# Reshaping a nanobody loop against ferrous iron transport protein A

The target was ferrous iron transport protein A from Clostridia, a small protein associated with bacterial iron uptake.

Target sequence: MTVSLDSAPIGVRARVKNISDGNIGKKLMEMGIVPGTEIFVEGMAPLGDPIKISVRGYKLALRKNEAKRILAEI

The binder was a nanobody of 124 residues, numbered straight along the chain rather than by an antibody convention.

Starting binder: QVQLQESGGGLVQAGGSLRLSCAASGRTFSLFIAGWFRQAPGKEREFVATVSSDGSSTVYADFVKGRFTLSRDNAKNMVYLQMNSLKPEDTAVYYCGALLSLSDIVDADFYSYWGQGTQVTVSS

Predicted complex (target, then binder):
């Protein structure tokens, strides 16, 4: 099942399939979020923004609009 | 990993100024947003200011209102908080925090790395 990351459940592991083109997508890839990367969704604020994830043992926070750029397989 | 060390705290009279510094280790610090938070005795850590990874955007807590200026120098892995017009209610331990993010995040619960803090005491 493929979802944008902002719609992924808390506590799920997801594998990146695609990242939208553009400046935000380029910056996400510079941070190590590329196709094939495994992401763990750690939590989110009550309105779903921001979202806390971990990738290869490091953590980062994404705004909802940034997470929408990440298409992942769960 | 990122390690952070605050400096520049001290005792100052009301109306005075201090400049806090946060020295970061790690070659990837330029990817992190950095923030200053403060904690008075018996209170929770509260947001003061945060700066984007490239230094282009800053967000300040409402109580700051032009008194503090946050900046960063990625070449030196430094973040600075210039604090002017200090008031007794600014008395706290000031902490530098870092978080990997593309956007400003003001919630301390999201920050991944913290310094040990520097005491700021403002006498009346």
């Amino acid at each position: 099942m493929t979802v944008s990351l902002d719609s992924a459940p808390i506590g799920v592991r997801a594998r990146v399939k695609n990242i939208s083109d553009g400046n935000i997508g380029k910056k996400l890839m510079e941070m190590g979020i590329v196709p094939g990367t495994e992401i763990f969704v750690e939590g989110m604020a009550p309105l779903g923004d921001p979202i806390k994830i971990s990738v290869r043992g490091y953590k980062l926070a994404l705004r909802k609009n940034e997470a929408k750029r990440i298409l992942a397989e769960i | 990993q990122v390690q952070l060390q605050e400096s520049g705290g001290g005792l100052v009279q009301a109306g005075g100024s201090l400049r806090l510094s946060c020295a970061a280790s790690g070659r990837t610090f330029s990817l992190f947003i950095a923030g200053w938070f403060r904690q008075a005795p018996g209170k929770e850590r509260e947001f003061v200011a945060t700066v984007s990874s490239d230094g282009s955007s800053t967000v300040y807590a409402d109580f700051v209102k032009g008194r503090f200026t946050l900046s960063r120098d990625n070449a030196k892995n430094m973040v600075y908080l210039q604090m002017n017009s200090l008031k007794p209610e600014d008395t706290a331990v000031y902490y530098c925090g870092a978080l990997l993010s593309l956007s400003d995040i003001v919630d301390a619960d999201f920050y991944s790395y913290w310094g040990q803090g520097t005491q700021v005491t403002v006498s009346s």

The site on the target combined helical residues K27, L28, M31 and E66 with a strand running from Y58 to L62, flanked by P50, K52 and R63. The nanobody met it through its CDR3 loop. Every structure and binding effect described here was predicted by computation, not measured. Each design was built on, and compared with, the best one so far, called the template.

## 1. L100->V/S101->L/S112->T

In the starting template, the binder's L100 lay against target M31, Y58 and L60, and its backbone hydrogen-bonded with that of A61. S101 touched A61 and bonded to its backbone, while S112 grazed K59. Predicted affinity fell sharply. No reliable pose emerged, so it remained only a guess that a shorter residue at 100 or a bulkier one at 101 had upset the pairing with the strand.

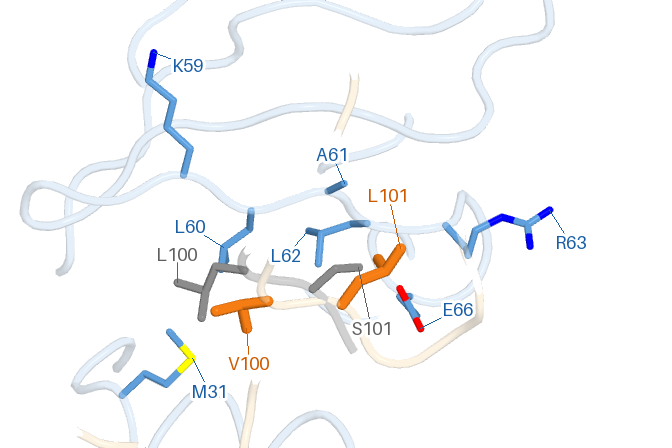
Binder swaps L100->V and S101->L near target M31, L60 and A61, with old side chains gray, new ones orange and target residues blue. Each close-up shows one of several predicted models, with close polar atoms joined by dashes; some don't hold up in repeat predictions, and the text doesn't count them.

## 2. L100->I/S101->L/D104->W

The same two strand-facing residues changed, along with D104, whose backbone hydrogen-bonded to target R63. The combination was computed to be highly unfavorable, and the binder's placement became uncertain. Isoleucine matches leucine in size but branches closer to the backbone, which may have mattered, though either companion swap could have been responsible.

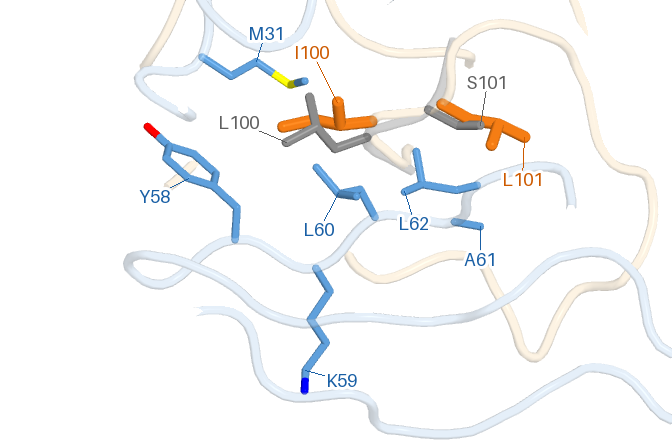
L100->I and S101->L beside target M31, Y58, L60 and A61.

## 3. L102->P

The binder's L102 nestled among target K27, L28, M31 and E66. On its own, this swap was predicted to diminish binding severely. There was no dependable pose to inspect, but proline has less reach than leucine and constrains the backbone, so it probably cost both nonpolar contact and loop shape.

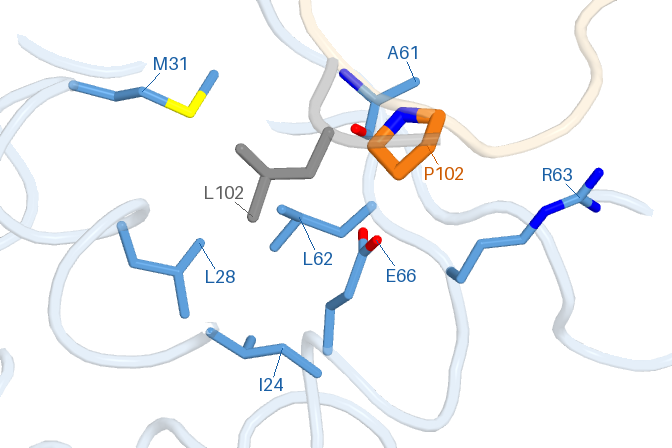
L102->P, laid onto the template's pose, near target L28, M31 and E66.

## 4. S101->T/I105->P/S112->D

Here the binder's I105, which rested on target P50 and A61, changed together with S101 at the strand and S112 near K59. The calculation strongly disfavored the result and gave no trustworthy arrangement of the two proteins. Another proline within the contact loop was a plausible cause, but the three effects could not be separated.

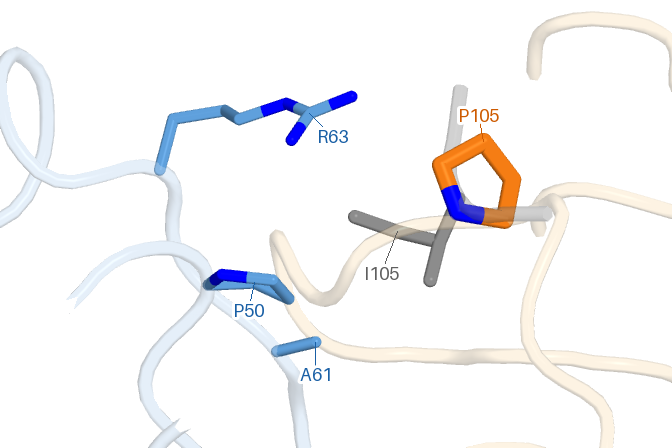
I105->P, overlaid on the template's pose, with target P50, A61 and R63.

## 5. L99->K/S101->N/D104->E

The binder's L99 and S101 both touched target A61, and D104 reached R63 through its backbone. Predicted affinity fell a long way, and the complex could not be modelled with confidence. Placing a charge and a larger polar group around the small, nonpolar A61 may have been costly.

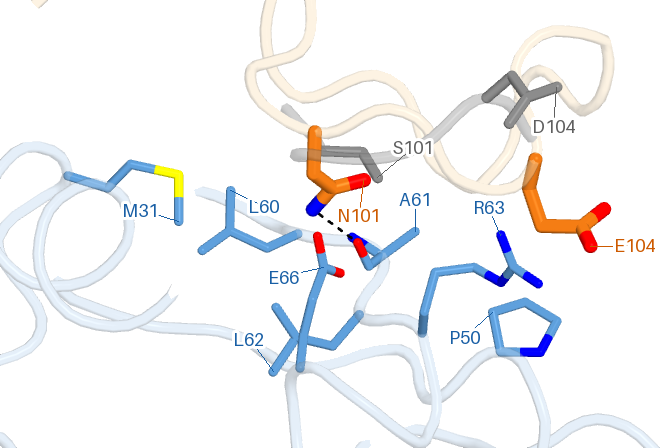
S101->N and D104->E near target A61, L62 and R63.

## 6. L100->F/L102->V/F110->L

Three hydrophobic binder residues changed at once: L100 and L102, which shared target M31, and F110, which covered P50, I51 and K52. This set was predicted to diminish binding greatly, leaving no credible pose. All three replacements were also hydrophobic, suggesting that the site cared about shape as well as greasiness.

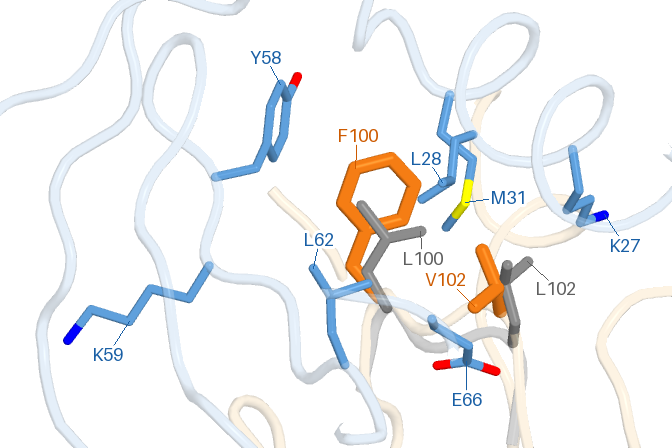
L102->V and L100->F among target K27, L28, M31 and Y58.

## 7. L100->N/S103->F/D104->N

The binder's S103 touched target R63 and hydrogen-bonded to E66. It changed along with D104, also at R63, and L100 on the M31, Y58 and L60 patch. The outcome was computed to be very unfavorable, with no settled binding geometry. One possible reading was mismatched chemistry: a polar amide faced a nonpolar patch, while a phenyl ring could not replace serine's hydrogen bond.

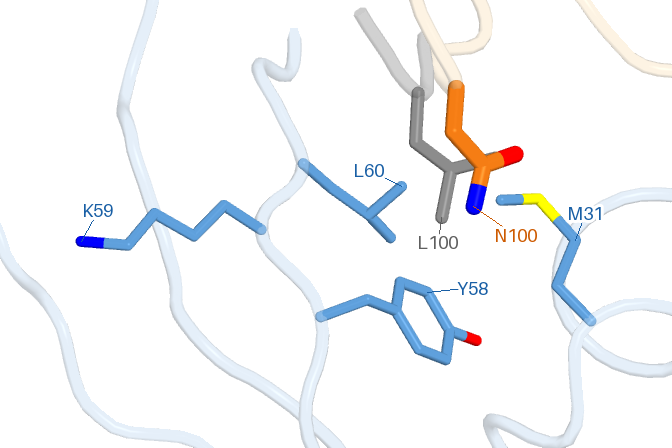
L100->N beside target M31, Y58, K59 and L60.

## 8. L100->R/S101->T/S112->N

This design revisited the binder's L100 and S101 along the target strand, and S112 at the fringe near K59. Predicted affinity fell, although less steeply than in the preceding designs. The pose was again unreliable. Arginine's charge seemed ill suited to the patch around target M31 and L60, but its share of the loss was unknown.

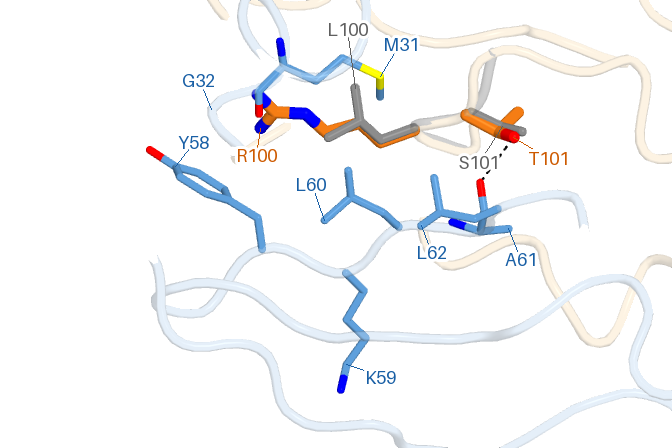
L100->R and S101->T near target M31, Y58, L60 and A61.

## 9. L100->F/S101->P/L102->A

These swaps replaced three consecutive binder residues that bridged the target's strand and helices, from Y58 and A61 across to K27 and L28. The calculation disfavored them and found no convincing pose. Proline removes a backbone hydrogen-bond donor and alanine gives up most of leucine's surface, so either might have contributed.

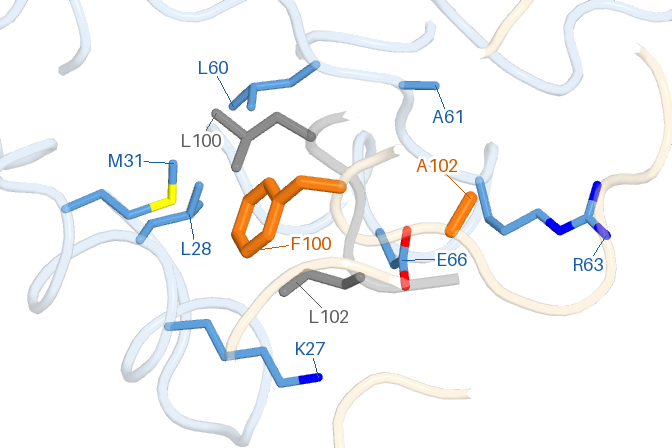
L100->F and L102->A with target K27, L28, M31 and L60.

## 10. D109->Y

The binder's D109 made only glancing contact with target K52. With tyrosine there, predicted affinity rose, and this design became the template. Y109 lay against K52 and formed a backbone hydrogen bond to it, while binder F110 gained contact with A61. Lysine has a long hydrocarbon stem beneath its charge, and covering that stem may have been worth more than a loosely placed aspartate.

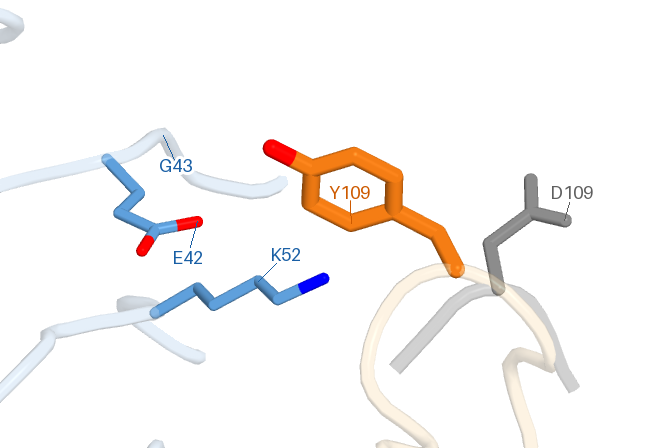
D109->Y near target E42, G43 and K52.

## 11. S101->A

The binder's S101 touched target A61 and hydrogen-bonded to its backbone. Removing the hydroxyl left predicted affinity essentially unchanged, and the template kept its serine. A101 lost the bond but preserved the contact. The hydrogen bond apparently added little on balance, perhaps because a hydroxyl has to give up water to form it.

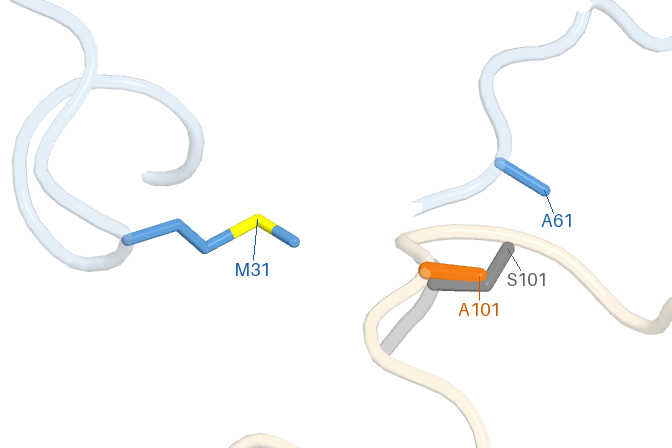
S101->A beside target M31 and A61.

## 12. L99->F

The binder's L99 leaned on target A61. Phenylalanine in its place was computed to be strongly unfavorable. F99 still touched A61, so the contacts did not explain the loss. The rigid ring might have strained the beginning of the loop.

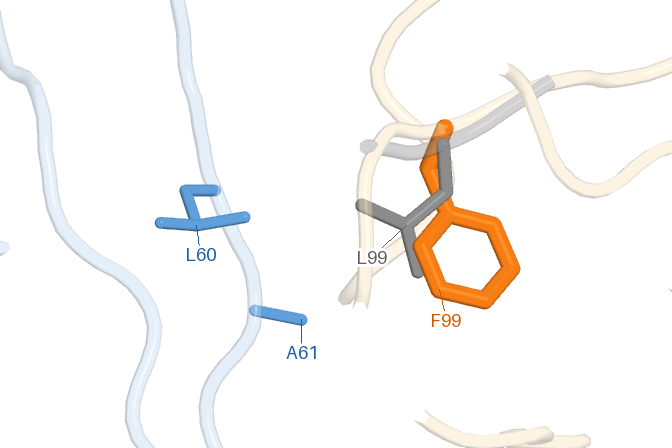
L99->F next to target L60 and A61.

## 13. L31->R/L102->I/D104->N

The binder's L31, in CDR1, had no consistent target contact. L102 sat among K27, L28, M31 and E66, and D104 by now only brushed R63. Together, the swaps were predicted to boost binding, and all three entered the template.

Binder R31 hydrogen-bonded to the backbone of target E30, I102 kept leucine's partners, and N104 remained marginal. Binder I105 also gained contact with R63. The new CDR1 bond was a possible explanation, but no swap was tested alone.

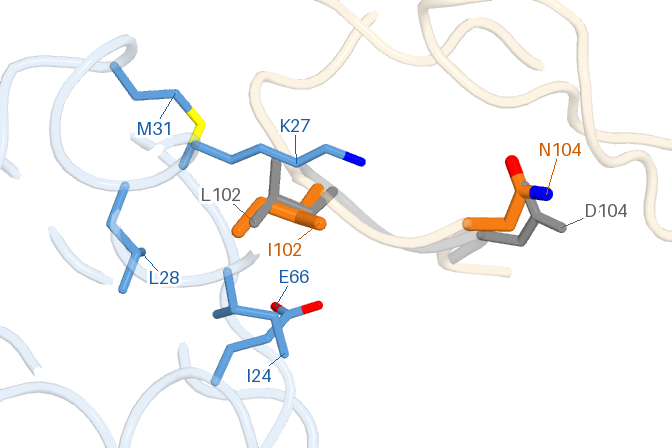
L102->I and D104->N, with target K27, L28, M31 and E66.

## 14. S101->A/I102->F/S112->D

The binder's S101 was still bonded to the backbone of target A61, I102 touched K27, L28, M31 and E66, and S112 skimmed K59. The calculation favored this combination, which became the next template.

F102 retained those partners and also reached L60 and L62, while D112 formed a salt bridge with K52. A101 kept its contact with A61 without the hydrogen bond. Binder Y109 let go of K52, and F110 took over the backbone bond to it while losing contact with I51. Since S101->A alone had been neutral, the fuller hydrophobic pocket, the salt bridge or both probably supplied the gain.

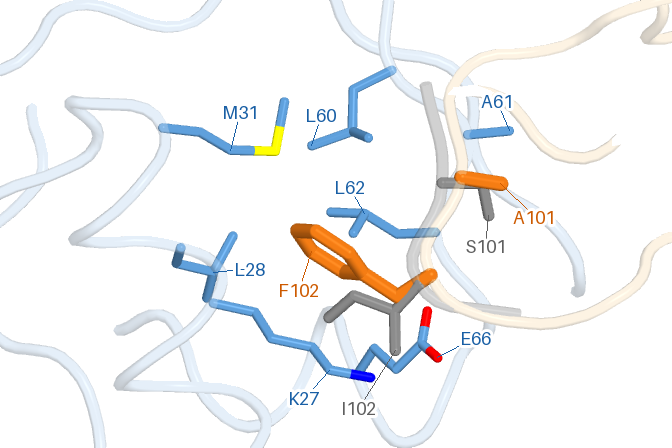
I102->F and S101->A among target L28, M31, L60, A61 and L62.

## 15. L100->G

The binder's L100 still covered target M31, Y58 and L60 and paired its backbone with A61. Without the side chain, predicted affinity fell drastically. G100 kept the backbone bond but lost all three side-chain contacts, and binder F110 slipped off M44. Backbone pairing alone was apparently not enough, and glycine's flexibility may have added to the cost.

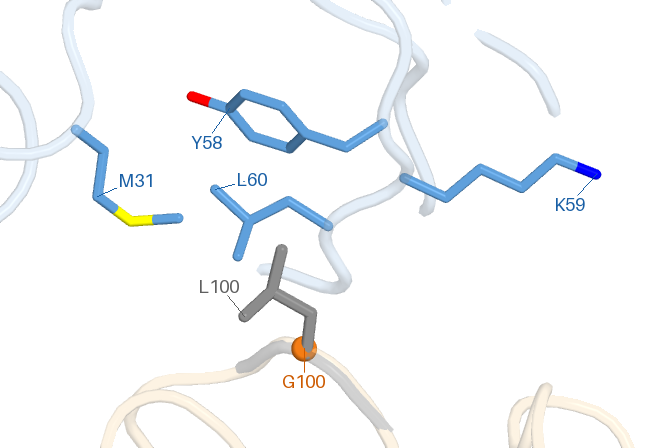
L100->G opposite target M31, Y58 and L60.

## 16. N104->E

The binder's N104 was scarcely in contact with target R63. Glutamate here was predicted to diminish binding. E104 stayed just as peripheral and formed no salt bridge, although binder F110 regained contact with I51. These contacts offered no clear reason for the decline, but a nearby opposite charge was evidently no guarantee of an ion pair.

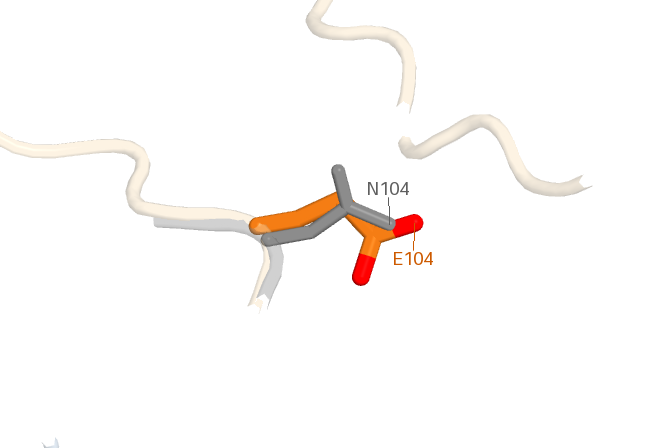
N104->E, with no target residue close enough to be drawn.

## 17. R31->G/L100->Y/F102->Y

In this template, the binder's R31 no longer held a stable contact. L100 lay on target M31, Y58 and L60, and F102 filled the pocket lined by L28, M31, L60 and L62. The calculation disfavored the trio by a wide margin.

Binder G31 only grazed target M31, and Y100 kept leucine's contacts. Y102, however, left those four hydrophobic residues and touched only I24, K27 and E66. Its hydroxyl may have been hard to bury, although the other swaps could also have hurt.

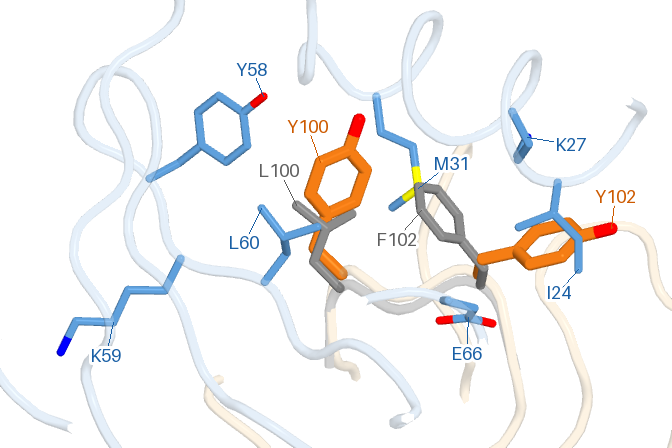
F102->Y and L100->Y near target I24, K27, M31, Y58 and E66.

## 18. L100->Y

This design isolated one of those swaps, replacing the binder leucine that met target M31, Y58 and L60. It was computed to be unfavorable, though less so than the trio. Y100 preserved those partners and the backbone bond with A61, so lost contacts could not account for it. With the glycine result, this suggested that the patch suited leucine's intermediate size and shape.

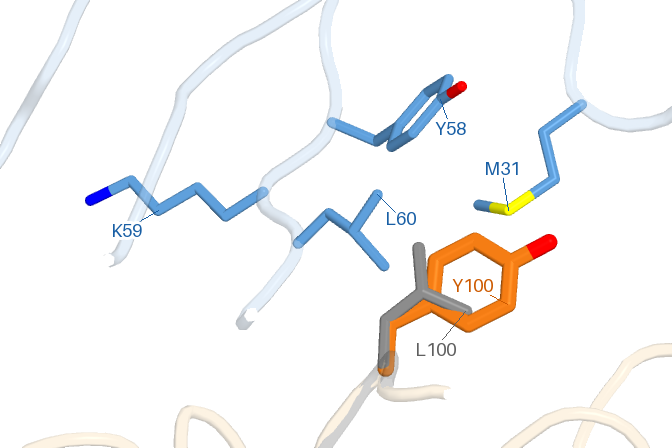
L100->Y against target M31, Y58, K59 and L60.

## 19. F102->Y/I105->V/D112->A

The binder's F102 occupied the hydrophobic pocket, I105 spanned target P50, A61 and R63, and D112 paired with K52. Predicted affinity fell steeply.

Y102 again withdrew to I24, K27 and E66. V105 kept only P50, and A112 touched K59 with no salt bridge. Binder L99 gained L60, and Y109 recovered its hold on K52 as F110 lost its backbone bond there. Any of the three swaps could have contributed, but the repeated displacement of Y102 pointed to a pocket that disliked the hydroxyl.

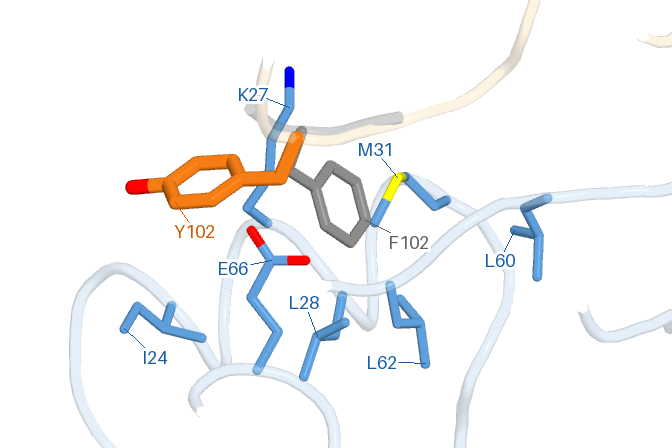
F102->Y with target I24, K27, L28, M31, L60, L62 and E66.

## What this target wanted

The best design overall was design 14, which carried L31->R/S101->A/L102->F/D104->N/D109->Y/S112->D relative to the start. Its predicted affinity was far higher than the starting nanobody's, and its interface was modelled with confidence.

Final binder: QVQLQESGGGLVQAGGSLRLSCAASGRTFSRFIAGWFRQAPGKEREFVATVSSDGSSTVYADFVKGRFTLSRDNAKNMVYLQMNSLKPEDTAVYYCGALLAFSNIVDAYFYDYWGQGTQVTVSS

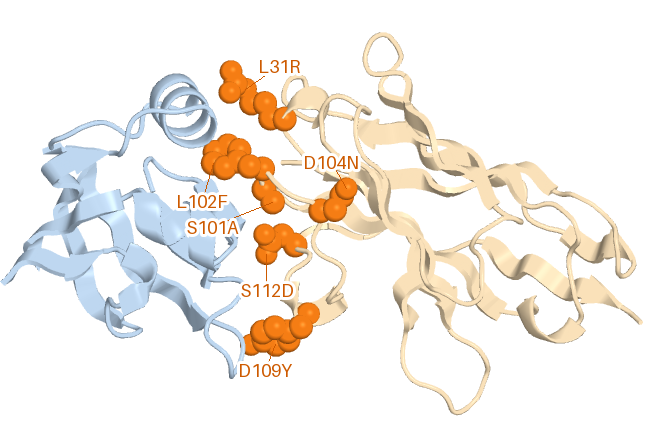
The whole final complex, with the target pale blue, the binder pale orange and side chains that differ from the start as orange spheres.

The predictions favored a hydrophobic CDR3 core fitted closely to the target's strand and helices. That meant leucine at binder 99 beside target A61, leucine at 100 on M31, Y58 and L60, and a small alanine or serine at 101. Position 102 needed a substantial nonpolar side chain, with phenylalanine reaching L60 and L62 as well as L28 and M31.

Around that core, the favored design kept S103 bonded to target E66, I105 across P50, A61 and R63, and F110 over M44, A45, P50 and K52. Tyrosine at 109 was computed to help when introduced, though its direct contact did not persist. Aspartate at 112 paired with K52, but like F102, R31 and N104, it was favored only as part of a group.

The calculations argued against phenylalanine at 99, glycine or tyrosine at 100, proline at 102 and glutamate at 104. On evidence from combined swaps only, they also discouraged anything larger than serine at 101 and tyrosine at 102, whose hydroxyl seemed out of place in the nonpolar pocket.